Client: The target is a DUF4143 domain-containing protein: MPKIYINDSGLASNLVSFSSDTGKFMENLVFLELKKKELAGISEVYYWKDYQSKEIDFVVREDLRIKQLIQVTHANARDEIEKREIKTLLKASKELACKNLLVITWDYEDEESTEGKKIKFIPL

The starting nanobody is: QVQLVESGGGVVQAGGSLRLSCAASGSGFSIEVWAWYRQAPGNVRRLVAAIGSSTGKTNYEDSVRGRFTISRDNAENTVSLQMNSLKPEDTAIYYCNVRYTRGNTRILYTSWGQGTQVTVSS

Predicted starting complex, target first:
């Protein structure tokens, strides 16, 4: 089941932007795909937060191993991806011992190496 | 937060054996996976062995398969690594690692031990 989440702050302020709405749409699509694999018994989907409220959107576990870390962001170019999103992904990579780092974007495809770790950018 | 205390490291001659232990303390957690990692000087930390807490399923790095055995004791909240036929290339700092959850959430947490030195002399 897709997670439908109404943010009290967004509703109260009426400050939900087009970019924010599209970001939630992208997250829901990714969640549905990950959930299909979980229901098929292939993997399990989790979340990750650190104590400073930094988050990774999805953590994919396969058996004993963390298979992949996924950030989802509404971006069409590299400079639209905030530095802290990459920094958080690298922190989670270290904490969860996972080197398979994916950023799902709207319309940006690339691959870069940072701190000896490879990050893939793949359009939705 | 789960706290981990490792023990059992030391200096041993090639061909010898060591047994590492790690105890988890704290409350309100469910351990999903125990693991041992190691880090040799100038290298990255790498997985050595892992064991699923409830299933007992194991996974080993190829270079230690057949020589090392990971086991856990759920009643004592401990994990052990029996290391036989040790080689100089096994020299490293060994770290205990756990992945756990709290309550019924899908939020993963991790804890790392401080590490214990294993030195294998030839």
């Amino acid at each position: 089941m897709p997670k439908i989440y109404i943010n009290d702050s967004g509703l109260a302020s009426n400050l939900v932007s087009f970019s924010s709405d599209t970001g939630k749409f992208m997250e829901n699509l990714v969640f549905l795909e990950l959930k299909k694999k979980e229901l098929a018994g292939i993997s399990e989907v989790y979340y990750w937060k650190d104590y400073q409220s930094k988050e990774i959107d999805f953590v994919v576990r396969e058996d004993l191993r963390i298979k992949q870390l996924i950030q989802v962001t509404h971006a069409n170019a590299r400079d639209e991806i905030e530095k802290r999103e990459i920094k958080t992904l690298l922190k989670a990579s270290k904490e969860l011992a996972c080197k398979n780092l994916l950023v799902i974007t709207w319309d940006y495809e690339d691959e870069e190496s940072t701190e000896g770790k490879k990050i893939k950018f793949i359009p939705l | 937060q789960v706290q981990l205390v490792e023990s059992g490291g030391g200096v041993v001659q090639a061909g010898g054996s060591l047994r590492l232990s790690c105890a988890a303390s704290g409350s309100g957690f469910s351990i999903e996976v125990w693991a041992w990692y190691r880090q040799a000087p100038g290298n990255v930390r790498r997985l050595v062995a892992a064991i699923g807490s409830s299933t007992g399923k194991t996974n080993y790095e190829d270079s230690v398969r057949g020589r090392f055995t990971i086991s856990r004791d759920n009643a004592e909240n401990t994990v052990s690594l029996q290391m036989n036929s040790l080689k100089p290339e096994d020299t490293a700092i060994y770290y205990c690692n756990v992945r756990y959850t709290r309550g019924n959430t899908r939020i993963l947490y991790t804890s790392w031990g401080q590490g214990t030195q294993v030195t294998v002399s030839s």

Consultant: All structures and binding outcomes here are computed predictions, with no experimental support.

Client: Numbering each chain sequentially, the first design makes K57E and R106L in the binder. K57 forms a salt bridge with target D63, while R106 forms one with target E38 and rests against Y46 and Y47. How does binding compare with the start?

Consultant: It is predicted to be far worse, so the start remains the parent. No reliable bound pose emerges. Both changes remove a positive charge facing a target acid, a likely cause, though their effects cannot be separated.

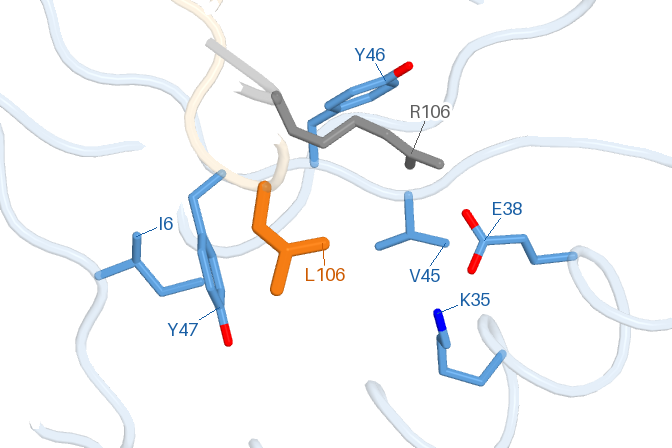
R106L is shown near target E38, Y46 and Y47, with the old side chain gray, the new one orange and target residues blue. The close-ups each come from a single predicted structure, whose polar contacts are dashed; a bond that most other predictions lack is treated as absent in the text.

Client: What do G52N and T110A do to complex formation? G52 in CDR2 grazes target L64; T110 in CDR3 hydrogen-bonds to target E95 and touches L96.

Consultant: It is predicted to be strongly favored, and this design becomes the parent. A110 sits against target E95 and hydrogen-bonds to it through its own backbone, while binder W112 gains contact with target A97. N52 only brushes target R61 and L64. The smaller alanine may let the surfaces settle closer, but neither change is tested alone.

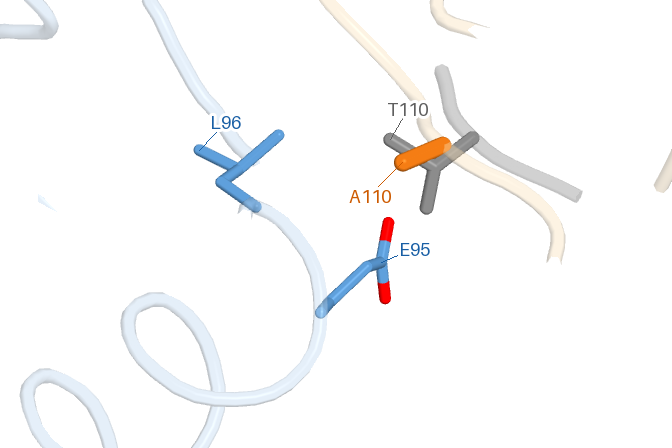
T110A is shown with target E95 and L96.

Client: Is binding stronger or weaker with R106P and Y109R? Besides its salt bridge, R106 pairs its backbone with that of target Y47. Y109 leans on target Y51.

Consultant: Much weaker in the prediction, with no dependable pose. Proline lacks both arginine's charge and a backbone NH, so it plausibly disrupts pairing with the target strand. Y109R may also contribute.

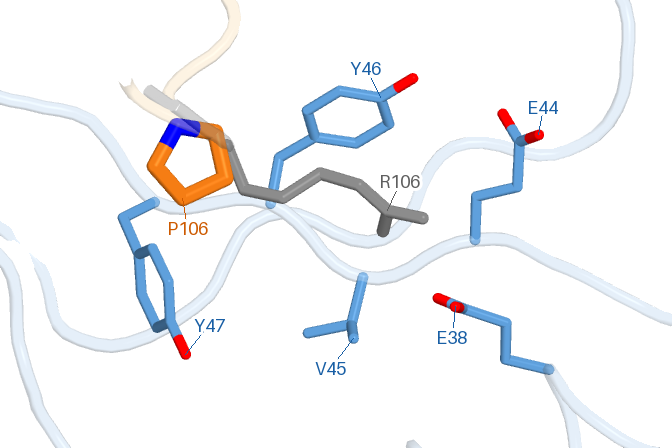
R106P is overlaid on the parent's pose beside target E38, Y46 and Y47.

Client: Take R99L and A110V. R99 touches target I66 and hydrogen-bonds to the backbone of L64, and A110 meets target E95. How does this compare with the parent?

Consultant: It is expected to bind worse. L99 still touches target I66 and V110 target E95, but both positions lose their hydrogen bonds, and binder W112 leaves target A97. The branched valine may hold that region slightly open.

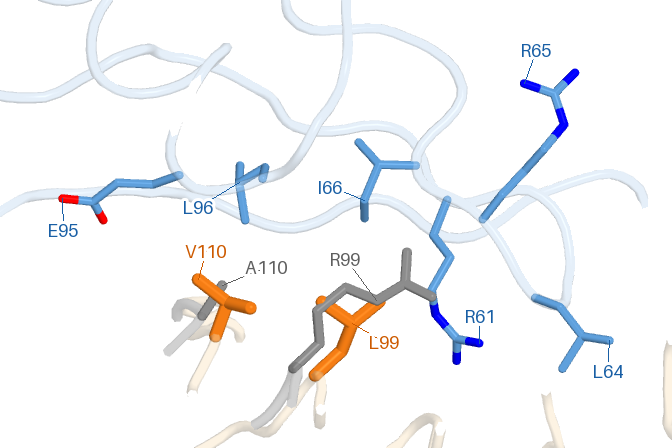
R99L and A110V are shown with target L64, I66 and E95.

Client: T101 grazes target Y46, and Y109 lies against target Y51. How do T101N and Y109E affect complex formation?

Consultant: It is predicted to be about unchanged, and the parent stays. N101 still grazes target Y46, while E109 brushes target K49, E95 and L96. This suggests that the binder tyrosine's contact is dispensable.

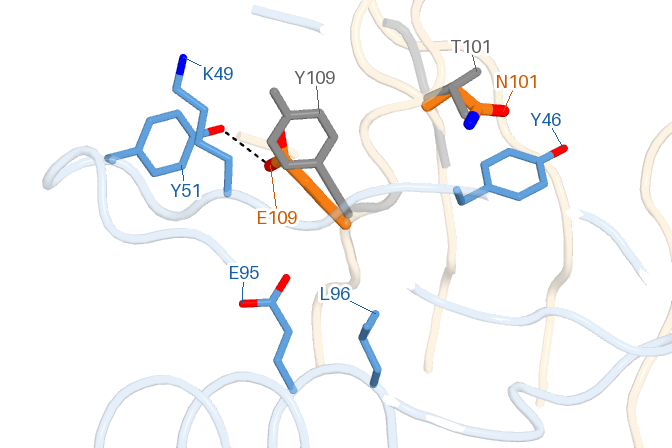
Y109E and T101N are shown with target Y46, K49, Y51 and E95.

Client: Now E32T joins R99L and A110V. E32 in CDR1 forms a salt bridge with target R61; R99 contacts target L64 and I66, and A110 target E95. Stronger or weaker?

Consultant: Weaker than the parent, as modelled. T32 hardly reaches target R61. L99 touches target I66 and V110 target E95 and L96, but their hydrogen bonds and binder W112's contact vanish again. The pair also loses without E32T, so the missing salt bridge need not be the cause.

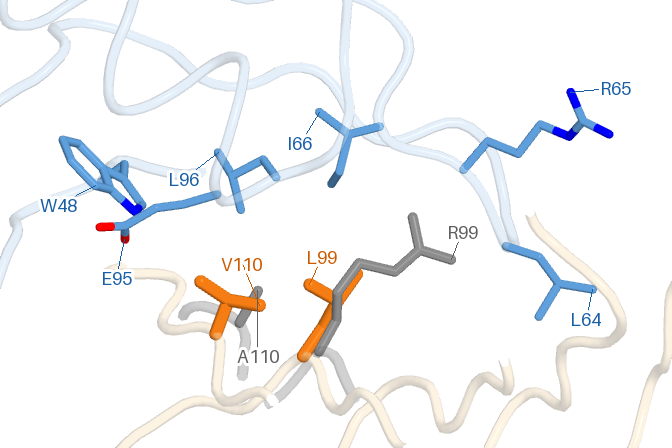
A110V and R99L are shown with target L64, I66, E95 and L96.

Client: How does binding compare after L108W and A110R? L108 rests on target Y46 and pairs with the Y47 backbone, and A110 adjoins target E95.

Consultant: It is predicted to be far worse, with no trustworthy pose to inspect. Both replacements are much larger, so crowding is plausible, even though arginine's charge would complement target E95.

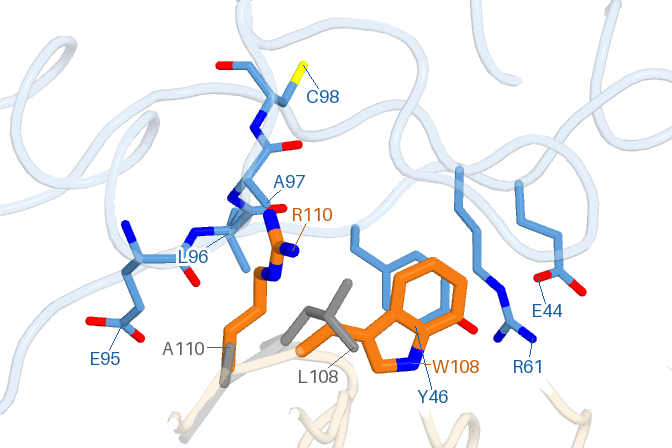
L108W and A110R are overlaid on the parent's pose near target Y46, E95 and L96.

Client: E32W and R106W replace the residues that form salt bridges with target R61 and E38, respectively. What happens to complex formation?

Consultant: It is predicted to be strongly disfavored, and the binder's placement becomes uncertain. Tryptophan cannot replace either charge pair, and its rigid rings may fit poorly where flexible side chains lie in the parent.

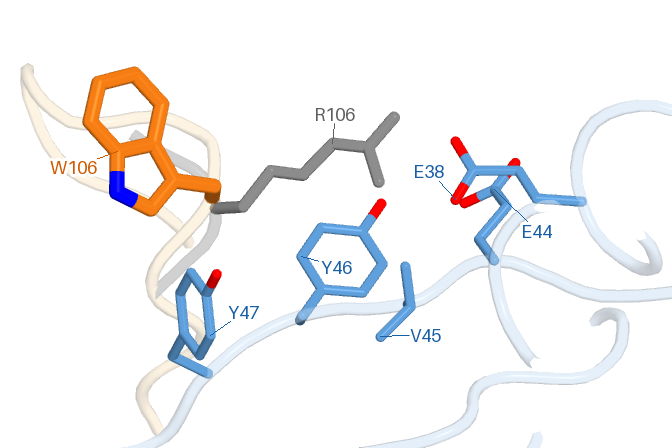
R106W is shown with target E38, Y46 and Y47.

Client: Stronger or weaker with I51F and Y109I? Binder I51 skims target L64, and Y109 touches target Y51.

Consultant: Predicted binding is weaker. F51 still only skims target L64, and I109 contacts target W48 instead of Y51. These contacts do not clearly explain the decline.

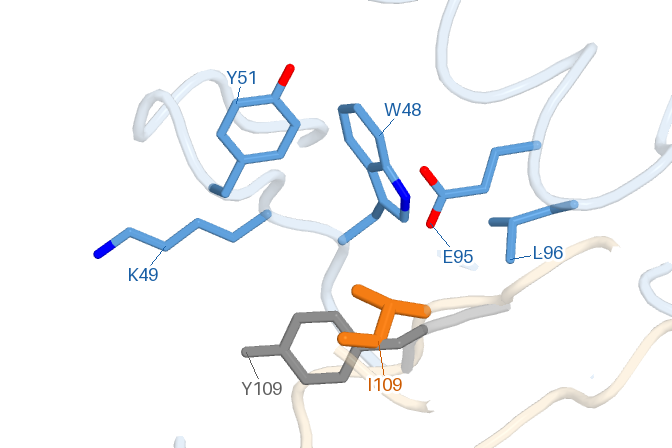
Y109I is shown with target W48, K49 and Y51.

Client: Binder Y100 hydrogen-bonds to target Y51, and the A110 backbone to target E95. How does a design with Y100H and A110L compare?

Consultant: It is computed to bind far worse, without a reliable pose. The shorter histidine may miss target Y51, and leucine may overfill the space beside target E95.

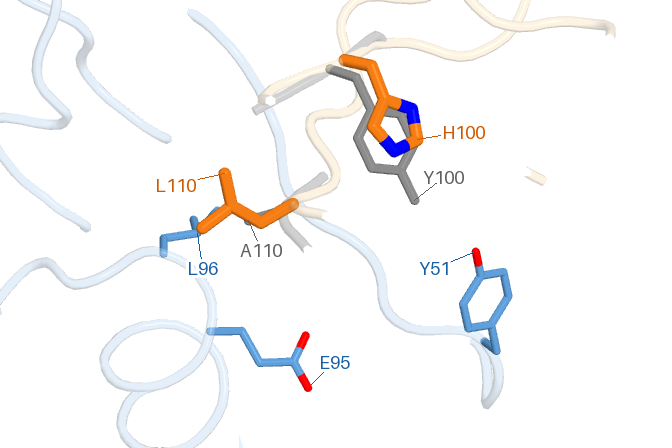
A110L and Y100H are shown with target Y51, E95 and L96.

Client: What is expected for complex formation with V33E and A110H? V33 sits against target L64, and A110 against target E95.

Consultant: It is strongly disfavored in the prediction, and no convincing arrangement appears. Placing a charge against leucine is probably costly, as may be fitting a ring at binder position 110.

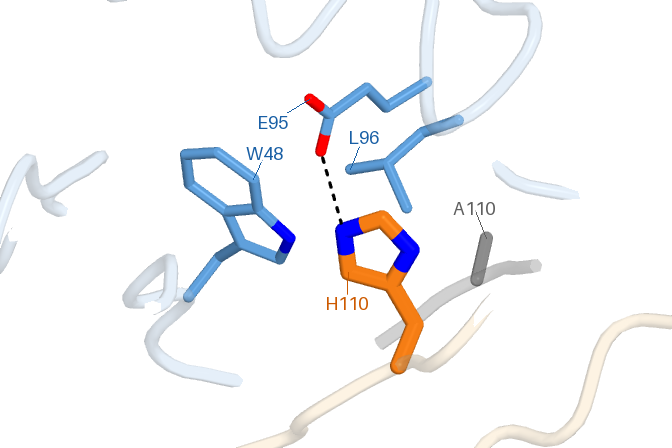
A110H is shown with target W48, E95 and L96.

Client: Consider I107L, Y109E and A110D, where the old residues touch target K49, Y51 and E95, respectively. Stronger or weaker?

Consultant: Much weaker, by prediction. L107 spreads over target Y47, W48 and K49, but neither new acid keeps a stable contact. The binder framework also loses contacts, Q1 with target Y51 and Y37 with target A97. Since Y109E is tolerated alongside T101N, I suspect D110, or both acids together, of repelling target E95.

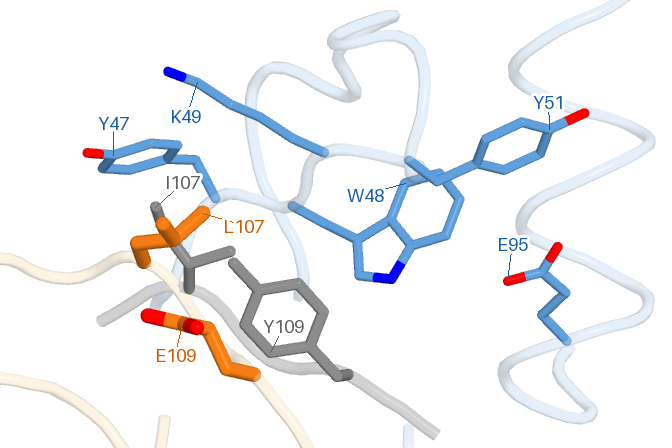
I107L and Y109E are shown with target Y47, W48, K49 and E95.

Client: How do Y100E and Y109F compare with the parent? Both tyrosines meet target Y51, Y100 through a hydrogen bond.

Consultant: The design is predicted to bind worse. Neither new residue holds a lasting contact, and binder Q1, V33 and A110 lose packing while binder L47 and N52 gain some. Losing the Y100 hydrogen bond may let the nanobody shift.

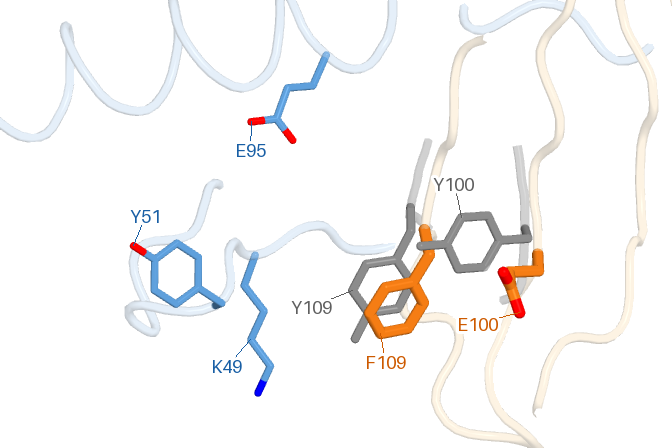
Y109F and Y100E are shown with target K49, Y51 and E95.

Client: E32 pairs with target R61, and A110 lies against target E95. What do E32Y and A110Y do to complex formation?

Consultant: It is predicted to be heavily disfavored, with no well-defined pose. Likely reasons are the lost charge pair and an aromatic ring too large for binder position 110.

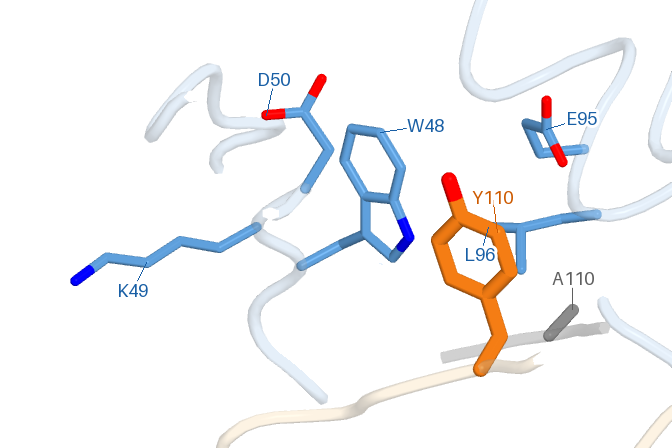
A110Y is shown with target W48, E95 and L96.

Client: With I107M and Y109H, is binding stronger or weaker? I107 contacts target K49, and Y109 target Y51.

Consultant: Stronger, as predicted, making this the new parent. M107 touches target Y47 as well as K49. H109 rests on target W48 and hydrogen-bonds to E95 and the K49 backbone. Flexible methionine may follow the strand more closely, while histidine offers both packing and polar bonds; either could drive the gain.

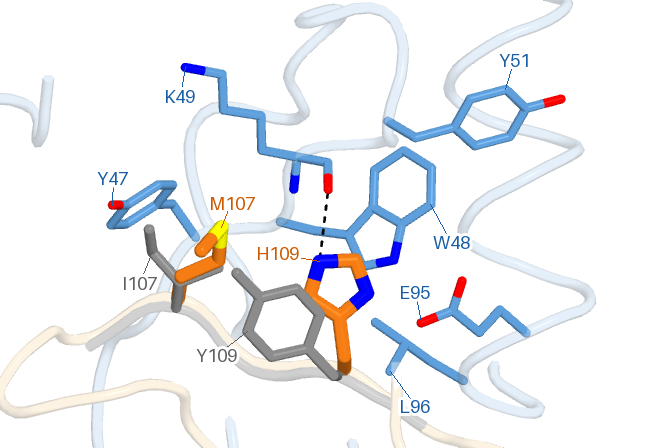
Y109H and I107M are shown with target Y47, W48, K49 and E95.

Client: Next come R99L, L108M and H109R. R99 contacts target L64 and I66 but lies near the similarly charged R61. L108 meets target Y46 and Y47, and H109 target W48, K49 and E95. How does binding compare?

Consultant: It is predicted to be better, and all three changes carry forward. R109 keeps histidine's partners and forms a salt bridge with target E95. M108 retains the backbone pairing and also reaches target V59. L99 gives up a hydrogen bond but still touches target I66, presumably easing repulsion from R61. Its presence here hints that A110V is the problem in the earlier R99L designs.

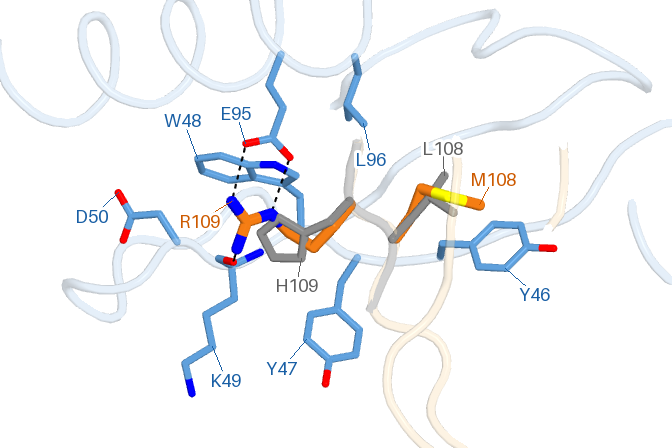
L108M and H109R are shown with target Y46, Y47, W48 and E95.

Client: How do L99I and A110M affect complex formation? L99 touches target I66, and A110 now sits against target E95 and L96.

Consultant: It is predicted to be disfavored. I99 keeps target I66, and M110 extends to target A97 but loses the backbone hydrogen bond to E95. Binder W112 parts from target E95 and A97, and R109 from target W48. Methionine seems to gain its contact by displacing its neighbors.

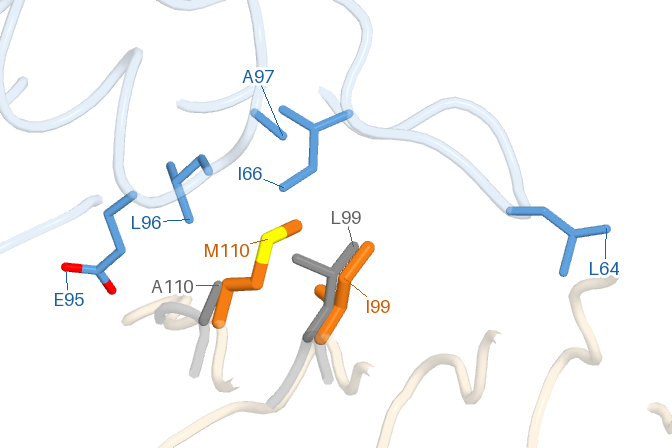
A110M and L99I are shown with target I66, E95, L96 and A97.

Client: Stronger or weaker with M108L and R109Y? M108 contacts target Y46, Y47 and V59, and R109 target W48, K49 and E95.

Consultant: Weaker in the model. L108 keeps the backbone pairing and trades target V59 for I66, while Y109 merely brushes target K49, E95 and L96. Losing arginine's salt bridge and hydrogen bond is the likelier cause.

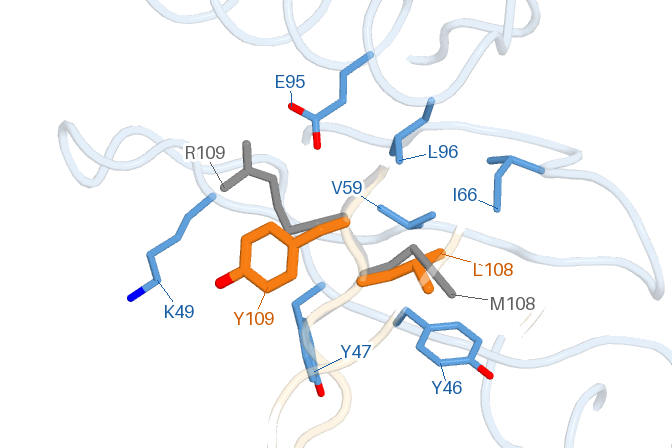
M108L and R109Y are shown with target Y46, K49, V59, I66 and E95.

Client: Which design is best overall?

Consultant: The one carrying G52N, R99L, I107M, L108M, Y109R and T110A, which is predicted to bind far better than the start: QVQLVESGGGVVQAGGSLRLSCAASGSGFSIEVWAWYRQAPGNVRRLVAAINSSTGKTNYEDSVRGRFTISRDNAENTVSLQMNSLKPEDTAIYYCNVLYTRGNTRMMRASWGQGTQVTVSS

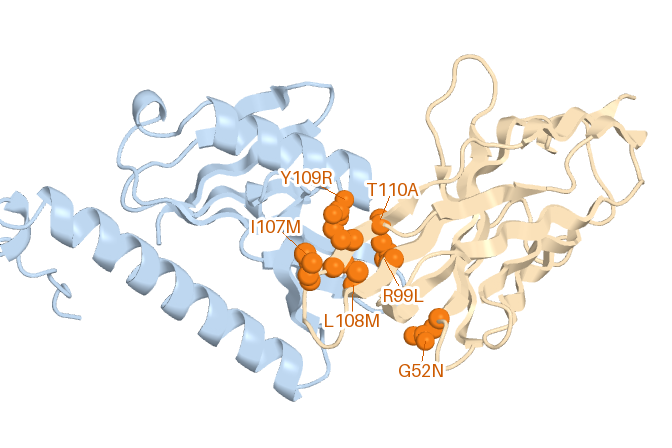
The final complex is shown with the target pale blue, the binder pale orange and side chains that differ from the start as orange spheres.

Client: So what does this target want from a binder?

Consultant: The predictions favor a CDR3 that pairs its backbone with the target strand at Y47, through binder positions 106 and 108. They favor arginines at 106 and 109, facing target E38 and E95, with flexible hydrophobic side chains at 107 and 108. Leucine at 99 suits target I66, and alanine at 110 appears to let binder W112 reach target A97.

Around that core, the favored designs keep binder E32 and K57 opposite target R61 and D63, hydrophobic V33 against target L64, and tyrosine at binder position 100. Because the changes come in groups, each preference is an inference. The most consistent predicted warnings are against replacing binder R106 and against adding bulk or charge at 110.